The target is a Rhodobacter phage tail assembly chaperone (E, or 41 or 14), possibly a single domain of it: MSRRGEGEAAFTFKGADYRLVIDFNALADFEDQIGENAFARLDRSLDVPLTAVEQRAFLWAALRDQHPQIDLRAAGKMVKAGRLAFRAALASFLAEPETGEEEEEEEGAGESGGGK

The starting binder is a nanobody (VHH): QVQLVESGGGLVQAGGSLRLSCAASGFTVYPYLMHWYRQAPGKEREWVAAISKGDRLTHYADSVKGRFTISRDNAKNTVYLQMNSLKPEDTAVYYCNVYRKRSGPEVTSYWGQGTQVTVSS

In silico complex, binder last:
Amino acid sequence: MSRRGEGEAAFTFKGADYRLVIDFNALADFEDQIGENAFARLDRSLDVPLTAVEQRAFLWAALRDQHPQIDLRAAGKMVKAGRLAFRAALASFLAEPETGEEEEEEEGAGESGGGK
Amino acid sequence: QVQLVESGGGLVQAGGSLRLSCAASGFTVYPYLMHWYRQAPGKEREWVAAISKGDRLTHYADSVKGRFTISRDNAKNTVYLQMNSLKPEDTAVYYCNVYRKRSGPEVTSYWGQGTQVTVSS
């Protein structure tokens, strides 16, 4: 796995470690489960919290990259244990700069008019 | 600190085109996932499009796919929404958005003031 700094987090459930990956594939899997675009649903969640079905679906989607054998019912049993890790992974995906290097600021008045 | 300013909205007849701009300051748009949303009167705000750091990684709502194009000019620190084949149903205030981390896992949304697009039949 060669991705760096994208929507990843981990949690422990019944003595085993699980890794979450939230990326556009996970969003697509979530959208297939709920019949709605993920960004639209997430924006609305400020007013209408995700239901138990939706939380399970999203956790399941986030588990698929590293744990493709886990199904919806098994993911549902993990929702409480995985909640903090899921929040961290989602925040990282939505709000962190994509990995690389350019996370700071700008540099000077000599603004590069030509873009060199 | 973070500021987003949308422009380019207006009144246009169905079938027409408009190009919206979102000028950003206080951060560099390049590494961030940038979004357009819209809100029609009396309706919930809906997501329209997103662009990631790699400019070829774009995503669209089904209702606009094939008609709208999101793009970015990093030298101008600006995100665009090219809207073609406009329909009366596209009438809305259009908002540019970025999510940024606040502390720990908390996320804050930053929005511009919006630009009105009105499509007449």

Both chains are numbered sequentially, not by an antibody scheme. Every structure and every gain or loss in binding here is a computational prediction, untested by experiment.

The target site combines a helical surface with a glutamate-rich loop. At the start, binder L33, H35 and W47 surround target F39, while binder E44 and R45 form salt bridges with target R44 and D43, respectively. The binder's third binding loop, CDR3, lies along the target helix from R87 to A95, and CDR1 meets the target loop at E96, P97 and E98. Each candidate is compared with its parent, the best design so far.

## Candidate 1

What do G104→E, P105→T and T108→E do in CDR3?

Prediction: The candidate outperforms the start in silico and becomes the parent. Binder P105 rests on target R87, whereas T105 also reaches A88. Unlike the glycine, binder E104 grazes target R87, A88 and A91, while position 108 still has no lasting partner. The binder shifts, bringing its V107 against target L94 but losing a salt bridge to target R44 and a hydrogen bond to E98. CDR3 may fit the helix better, though no single mutation can take the credit.

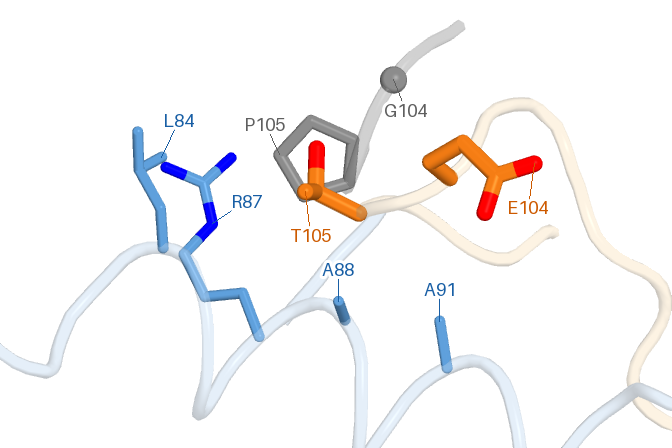
Binder P105→T and G104→E near target R87, A88 and A91, with old side chains gray, new ones orange and target residues blue. Only one of the repeated predictions is pictured each time, with dashes for its possible hydrogen bonds; only those that persist from model to model count as bonds in the text.

## Candidate 2

How does CDR3 respond to E106→G and S109→A?

Prediction: The effect is strongly negative, and the parent stays. Binder E106 only brushes target A91 and binder S109 has no stable contact, yet the candidate cannot be placed reliably on the target. The contacts do not explain this, though glycine may make the loop too flexible.

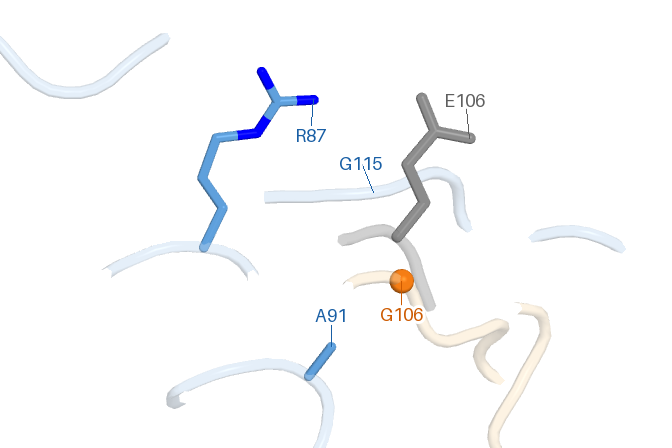
Binder E106→G, overlaid on the parent's pose, near target R87 and A91.

## Candidate 3

What follows from P31→R in CDR1 and L57→D in CDR2?

Prediction: This is expected to be a stronger binder, and both mutations carry forward. Binder R31 keeps proline's backbone hydrogen bond to target E98 and trades packing on P97 for packing on E98. It adds a hydrogen bond to that residue's backbone and a salt bridge to target E103. Elsewhere, binder E44 regains target R44 but nears the like-charged E36, and binder G54 loses a hydrogen bond to target E98. A long, positive side chain plausibly suits the acidic loop, though D57, which like the leucine has no stable contact, may contribute indirectly.

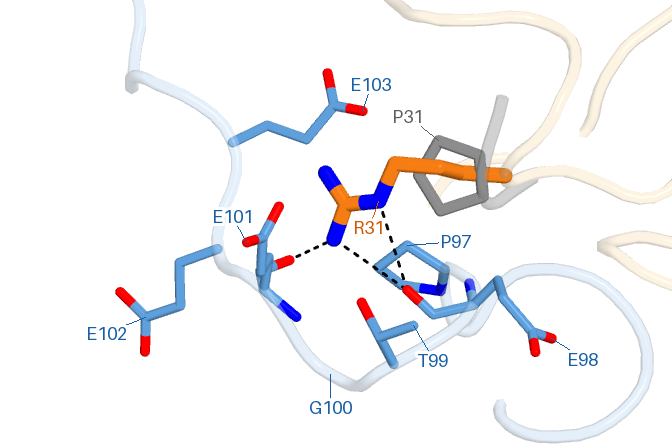
Binder P31→R beside target residues P97 through E103.

## Candidate 4

What happens with F27→V and R31→S in CDR1?

Prediction: The effect is neutral, so the parent stays. Neither residue at binder position 27 engages the target. Binder S31 loses arginine's extra contacts, including the bridge to target E103, but keeps the backbone-to-backbone bond with E98. That bond may matter more than the charge.

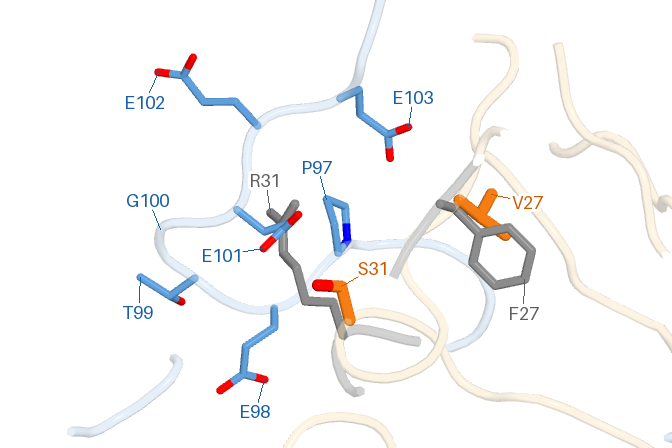
Binder R31→S and F27→V, with target residues P97 through E103.

## Candidate 5

Does E106→D, a shorter acid in CDR3, make a difference?

Prediction: The candidate ties in silico and is set aside. In the current parent, binder E106 forms a salt bridge with target R87, while D106 merely skims A91. The bridge appears dispensable, although a new hydrogen bond from binder T28 to target E103 may compensate.

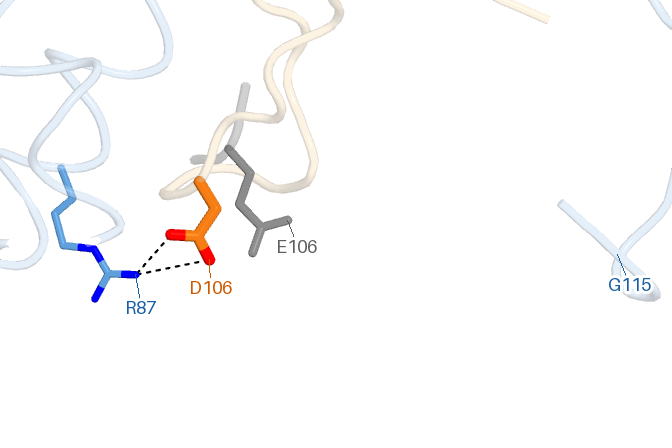
Binder E106→D with target R87 and G115.

## Candidate 6

How do F27→V and Y32→L in CDR1 combine with V107→K in CDR3?

Prediction: The combination is heavily disfavored by the calculation and is dropped. In the parent, binder Y32 lies against target P97, and binder V107 nestles among target A91, L94 and A95. The candidate yields no dependable complex. F27→V is tolerated in candidate 4, so suspicion falls on losing the ring or placing a charged lysine on a nonpolar patch.

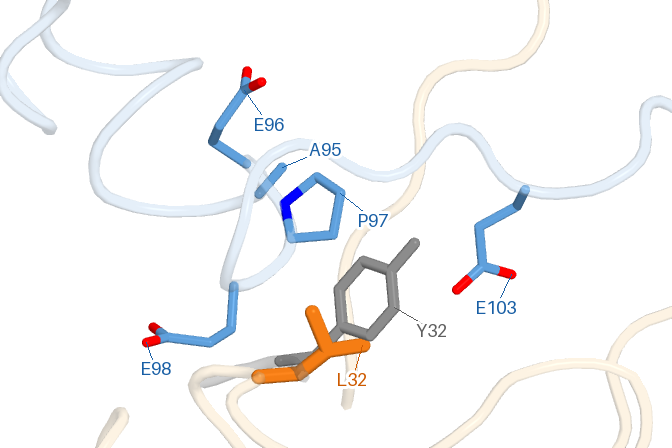
Binder Y32→L, overlaid on the parent's pose, near target A95, E96 and P97.

## Candidate 7

What comes of R100→K and E104→K in CDR3?

Prediction: The calculation has no clear preference, and the parent remains. Binder position 100 still grazes target A95, and position 104 still grazes target R87, A88 and A91. Even a charge reversal passes at 104, suggesting that its acid is not essential.

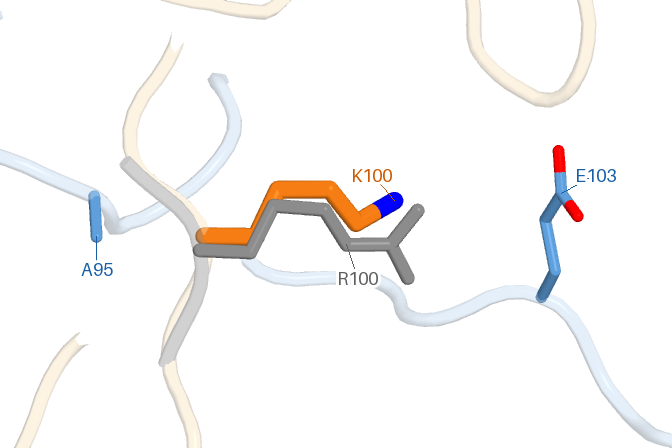
Binder R100→K with target A95 and E103.

## Candidate 8

What about the CDR3 neighbors Y99→N and R100→A?

Prediction: This is expected to be a much weaker binder and is not kept. In the parent, binder Y99 covers target L94 and A95, while binder R100 hardly reaches A95. With both changed, no convincing binding arrangement emerges. Small, polar asparagine probably cannot replace the ring on this nonpolar surface, though the alanine may also matter.

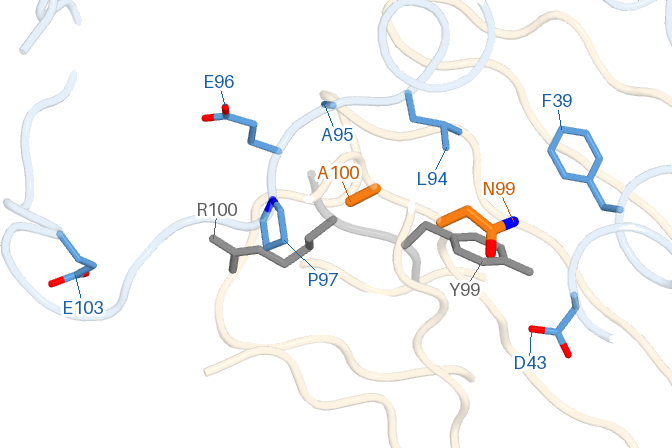
Binder Y99→N and R100→A with target F39, D43, L94 and A95.

## Candidate 9

How does G54→Q in CDR2 fare with R100→F and E106→R in CDR3?

Prediction: The candidate is far inferior by the score, and the parent stays. Binder Q54 lies closer against target E98 than glycine does, and binder F100, like the arginine, only brushes target A95. Binder R106 loses the bridge to target R87, the binder moves, and its R31 stops packing against target E98. Since candidate 5 tolerates losing that bridge, repulsion between the arginines or crowding at E98 seems a likelier cause.

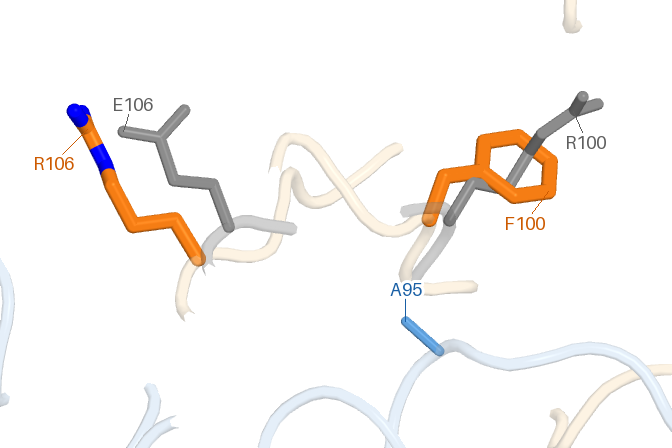
Binder R100→F and E106→R near target A95, with the parent overlaid on the new pose.

## Candidate 10

What results from L33→V in CDR1 plus Y99→H and R102→K in CDR3?

Prediction: The candidate underperforms by a wide margin in silico and is discarded. Binder V33 keeps target F39 but loses F93. Binder H99 leaves target L94 for L46 and a hydrogen bond to D43, while position 102 stays out of contact. The binder repositions, and its Y37 loses its packing against target F39 and D43. New polar contacts apparently cannot make up for the disturbed packing.

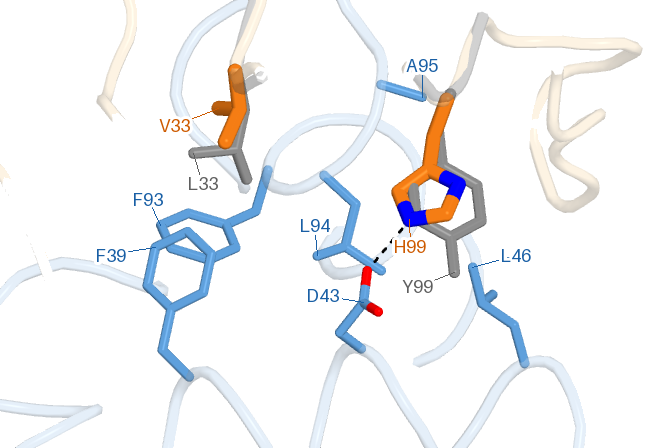
Binder Y99→H and L33→V near target F39, D43, L46 and L94, with the parent overlaid on the new pose.

## Candidate 11

What do R31→N and Y32→H in CDR1 do alongside H59→Y in CDR2?

Prediction: The effect is negative, and none carries forward. Binder N31 loses the backbone bond to target E98 and only skims the loop. Binder H32 gives up target P97 for a faint touch on A95. Binder Y59 meets target F24 as histidine does, so the loosened CDR1 is the likelier cause.

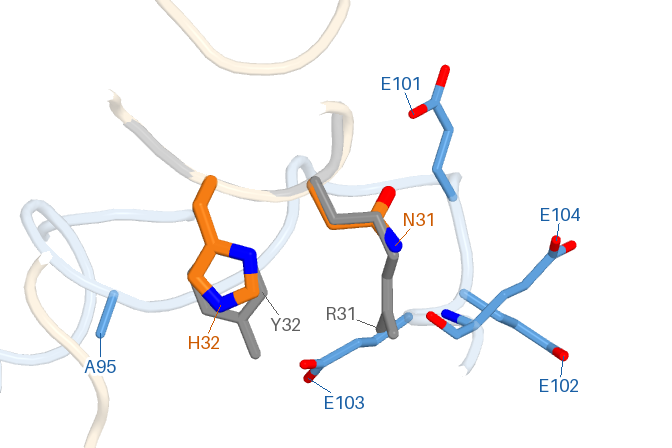
Binder R31→N and Y32→H near target A95 and E101, with the parent overlaid on the new pose.

## Candidate 12

How about R31→K, K53→Y and Y99→M, one in each CDR?

Prediction: The calculation disfavors this set, leaving the parent in place. Binder K31 keeps the backbone bond to target E98 but not the bridge to E103. Binder Y53 abandons lysine's contacts with target S92, E96 and E98 for G5 and the F93 backbone. Binder M99 holds target L94 but loses A95. The cost may come from the lost charge at 53, the lost ring at 99, or both.

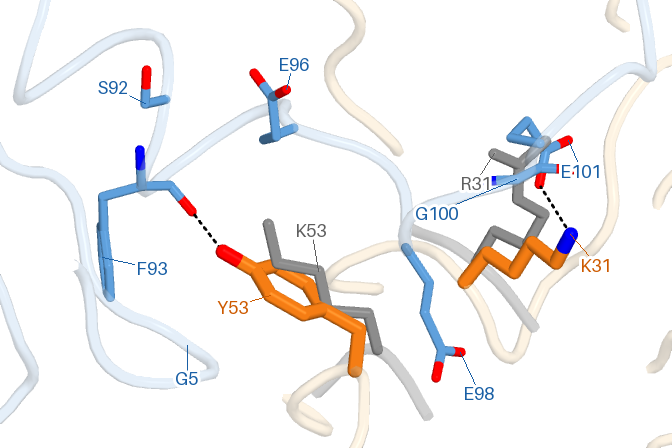
Binder R31→K and K53→Y with target G5, F93, E96 and E98.

## Candidate 13

What does S52→E do in CDR2?

Prediction: The candidate is superior by the score and becomes the parent. Binder S52 has no stable contact, but the longer E52 rests against target F24, presumably through its nonpolar stem. Binder R56 also gains salt bridges to target E6 and E98, while binder L33 loses target F93 and binder K53 loses target S92. The gain belongs to this mutation, though it may arise partly through its neighbors.

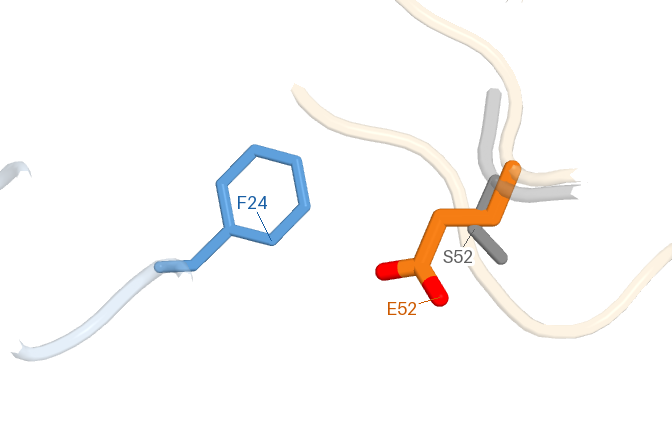
Binder S52→E beside target F24.

## Candidate 14

Does R102→H in CDR3 matter?

Prediction: Binding is expected to stay about the same, and the parent is retained. The pose moves, but neither side chain has a lasting contact with the target, which probably explains the tolerance.

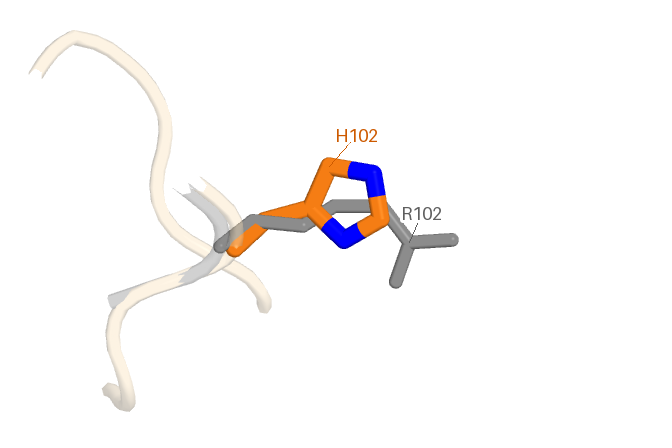
Binder R102→H, with the parent overlaid on the new pose and no target residue close enough to draw.

## Candidate 15

What follows from R31→K and Y32→R in CDR1 with E108→R in CDR3?

Prediction: The candidate is level by the score and is not adopted. Binder K31 preserves the backbone bond to target E98. Binder R32 still lies on target P97 and adds a hydrogen bond to the A95 backbone, while binder R108 loses only glancing contacts. Position 32 apparently can do without a ring if it still reaches P97.

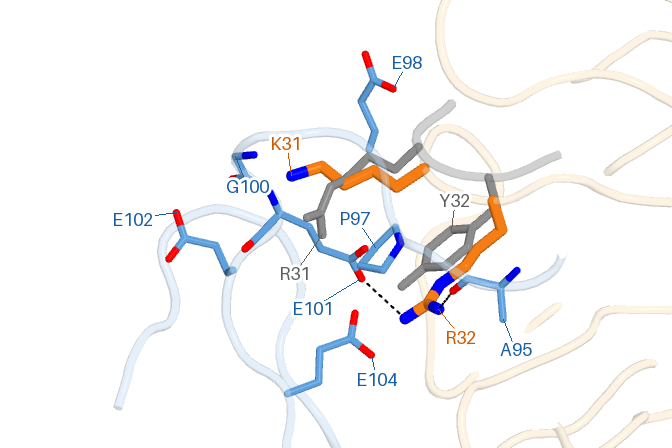
Binder R31→K and Y32→R with target A95, P97 and E98.

## Candidate 16

What if E108→Q removes a charge from CDR3?

Prediction: The effect is negligible, and the parent stays. Binder E108 only flanks target G108 and E111, and Q108 loses even that, while binder W47 picks up target A40. This peripheral charge seems to contribute little.

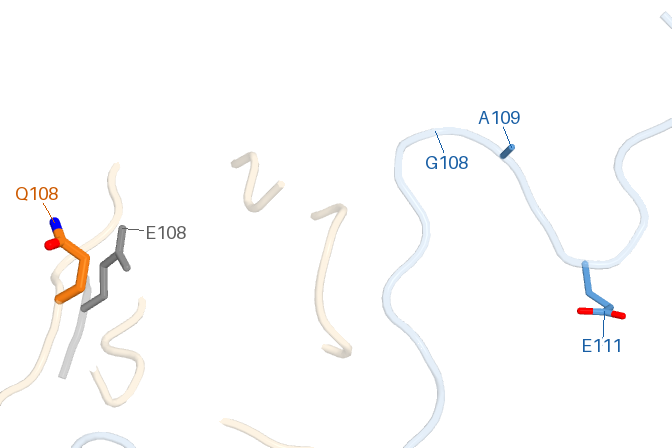
Binder E108→Q near target G108, A109 and E111.

## Candidate 17

How does CDR3 take K101→P and E108→V?

Prediction: The candidate performs much like the parent in silico and does not replace it. Binder P101 keeps target A95 but loses lysine's packing and salt bridge with E96, and binder V108 has no stable partner. As the binder shifts, its Y32 and V107 settle against target A95, perhaps offsetting the loss.

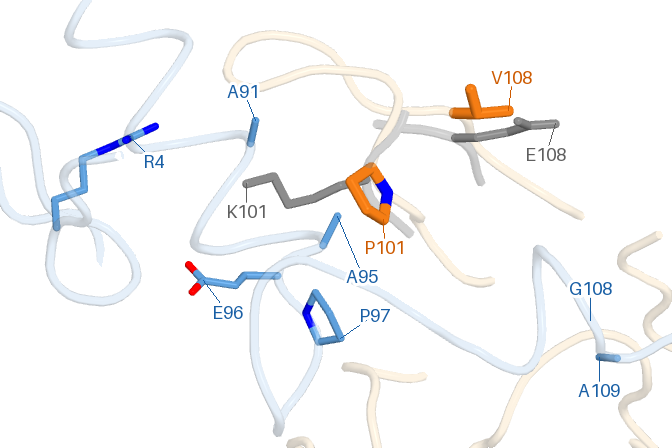
Binder K101→P and E108→V with target A95, E96 and G108.

## Candidate 18

What is the effect of R100→M and E108→D in CDR3?

Prediction: The calculation finds little difference, so the parent stays. Binder M100 still grazes target A95 but loses arginine's faint contacts with E103 and E105. Binder D108 no longer brushes the target loop. Such marginal contacts probably carry little weight.

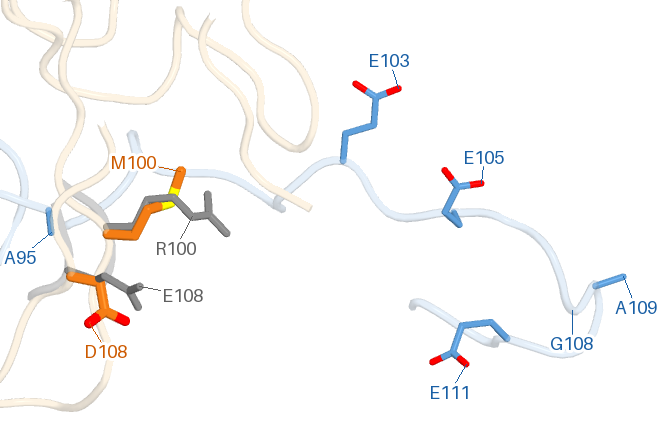
Binder R100→M and E108→D with target A95, E103, E105 and E111.

## The overall best design

Candidate 13 is the best design, and it is expected to be a far stronger binder than the start: QVQLVESGGGLVQAGGSLRLSCAASGFTVYRYLMHWYRQAPGKEREWVAAIEKGDRDTHYADSVKGRFTISRDNAKNTVYLQMNSLKPEDTAVYYCNVYRKRSETEVESYWGQGTQVTVSS

It carries P31→R, S52→E, L57→D, G104→E, P105→T and T108→E, and its interface is modelled with confidence.

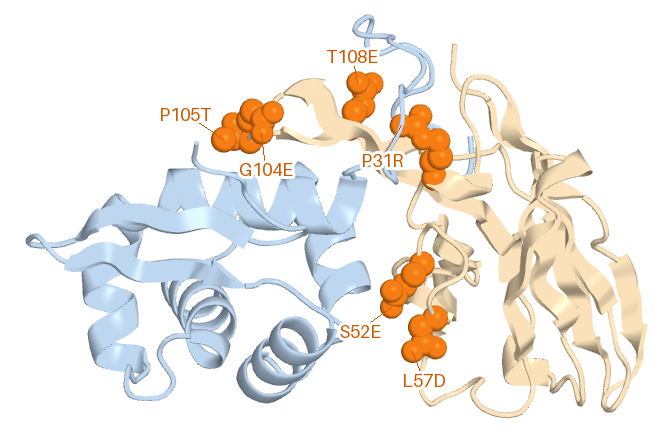
The whole final complex, with the target pale blue, the binder pale orange and side chains that differ from the start as orange spheres.

## What this target wants

On the target's helices, the predictions favor close packing. Binder L33, H35, Y37 and W47 enclose target F39, with binder E44 and R45 forming salt bridges nearby. Binder Y99, T105 and V107 cover target L94, R87, A88 and A91, which suggests keeping a large ring at 99 and a nonpolar side chain at 107. At binder position 52, a glutamate long enough to join H59 on target F24 is the only gain traced to a single mutation.

Along the acidic loop, the predictions favor a residue at binder position 31 that keeps the backbone bond to target E98, as arginine, lysine and serine do. Position 32 suits tyrosine or arginine, both of which reach target P97. The positive binder residues K53 and R56 complement target E6 and E98.

The predictions argue against replacing binder Y99, detaching CDR1 from the loop, or placing lysine at 107 or glycine or arginine at 106, although each warning rests on combined mutations. Binder positions 102, 104 and 108 appear tolerant of changes in charge.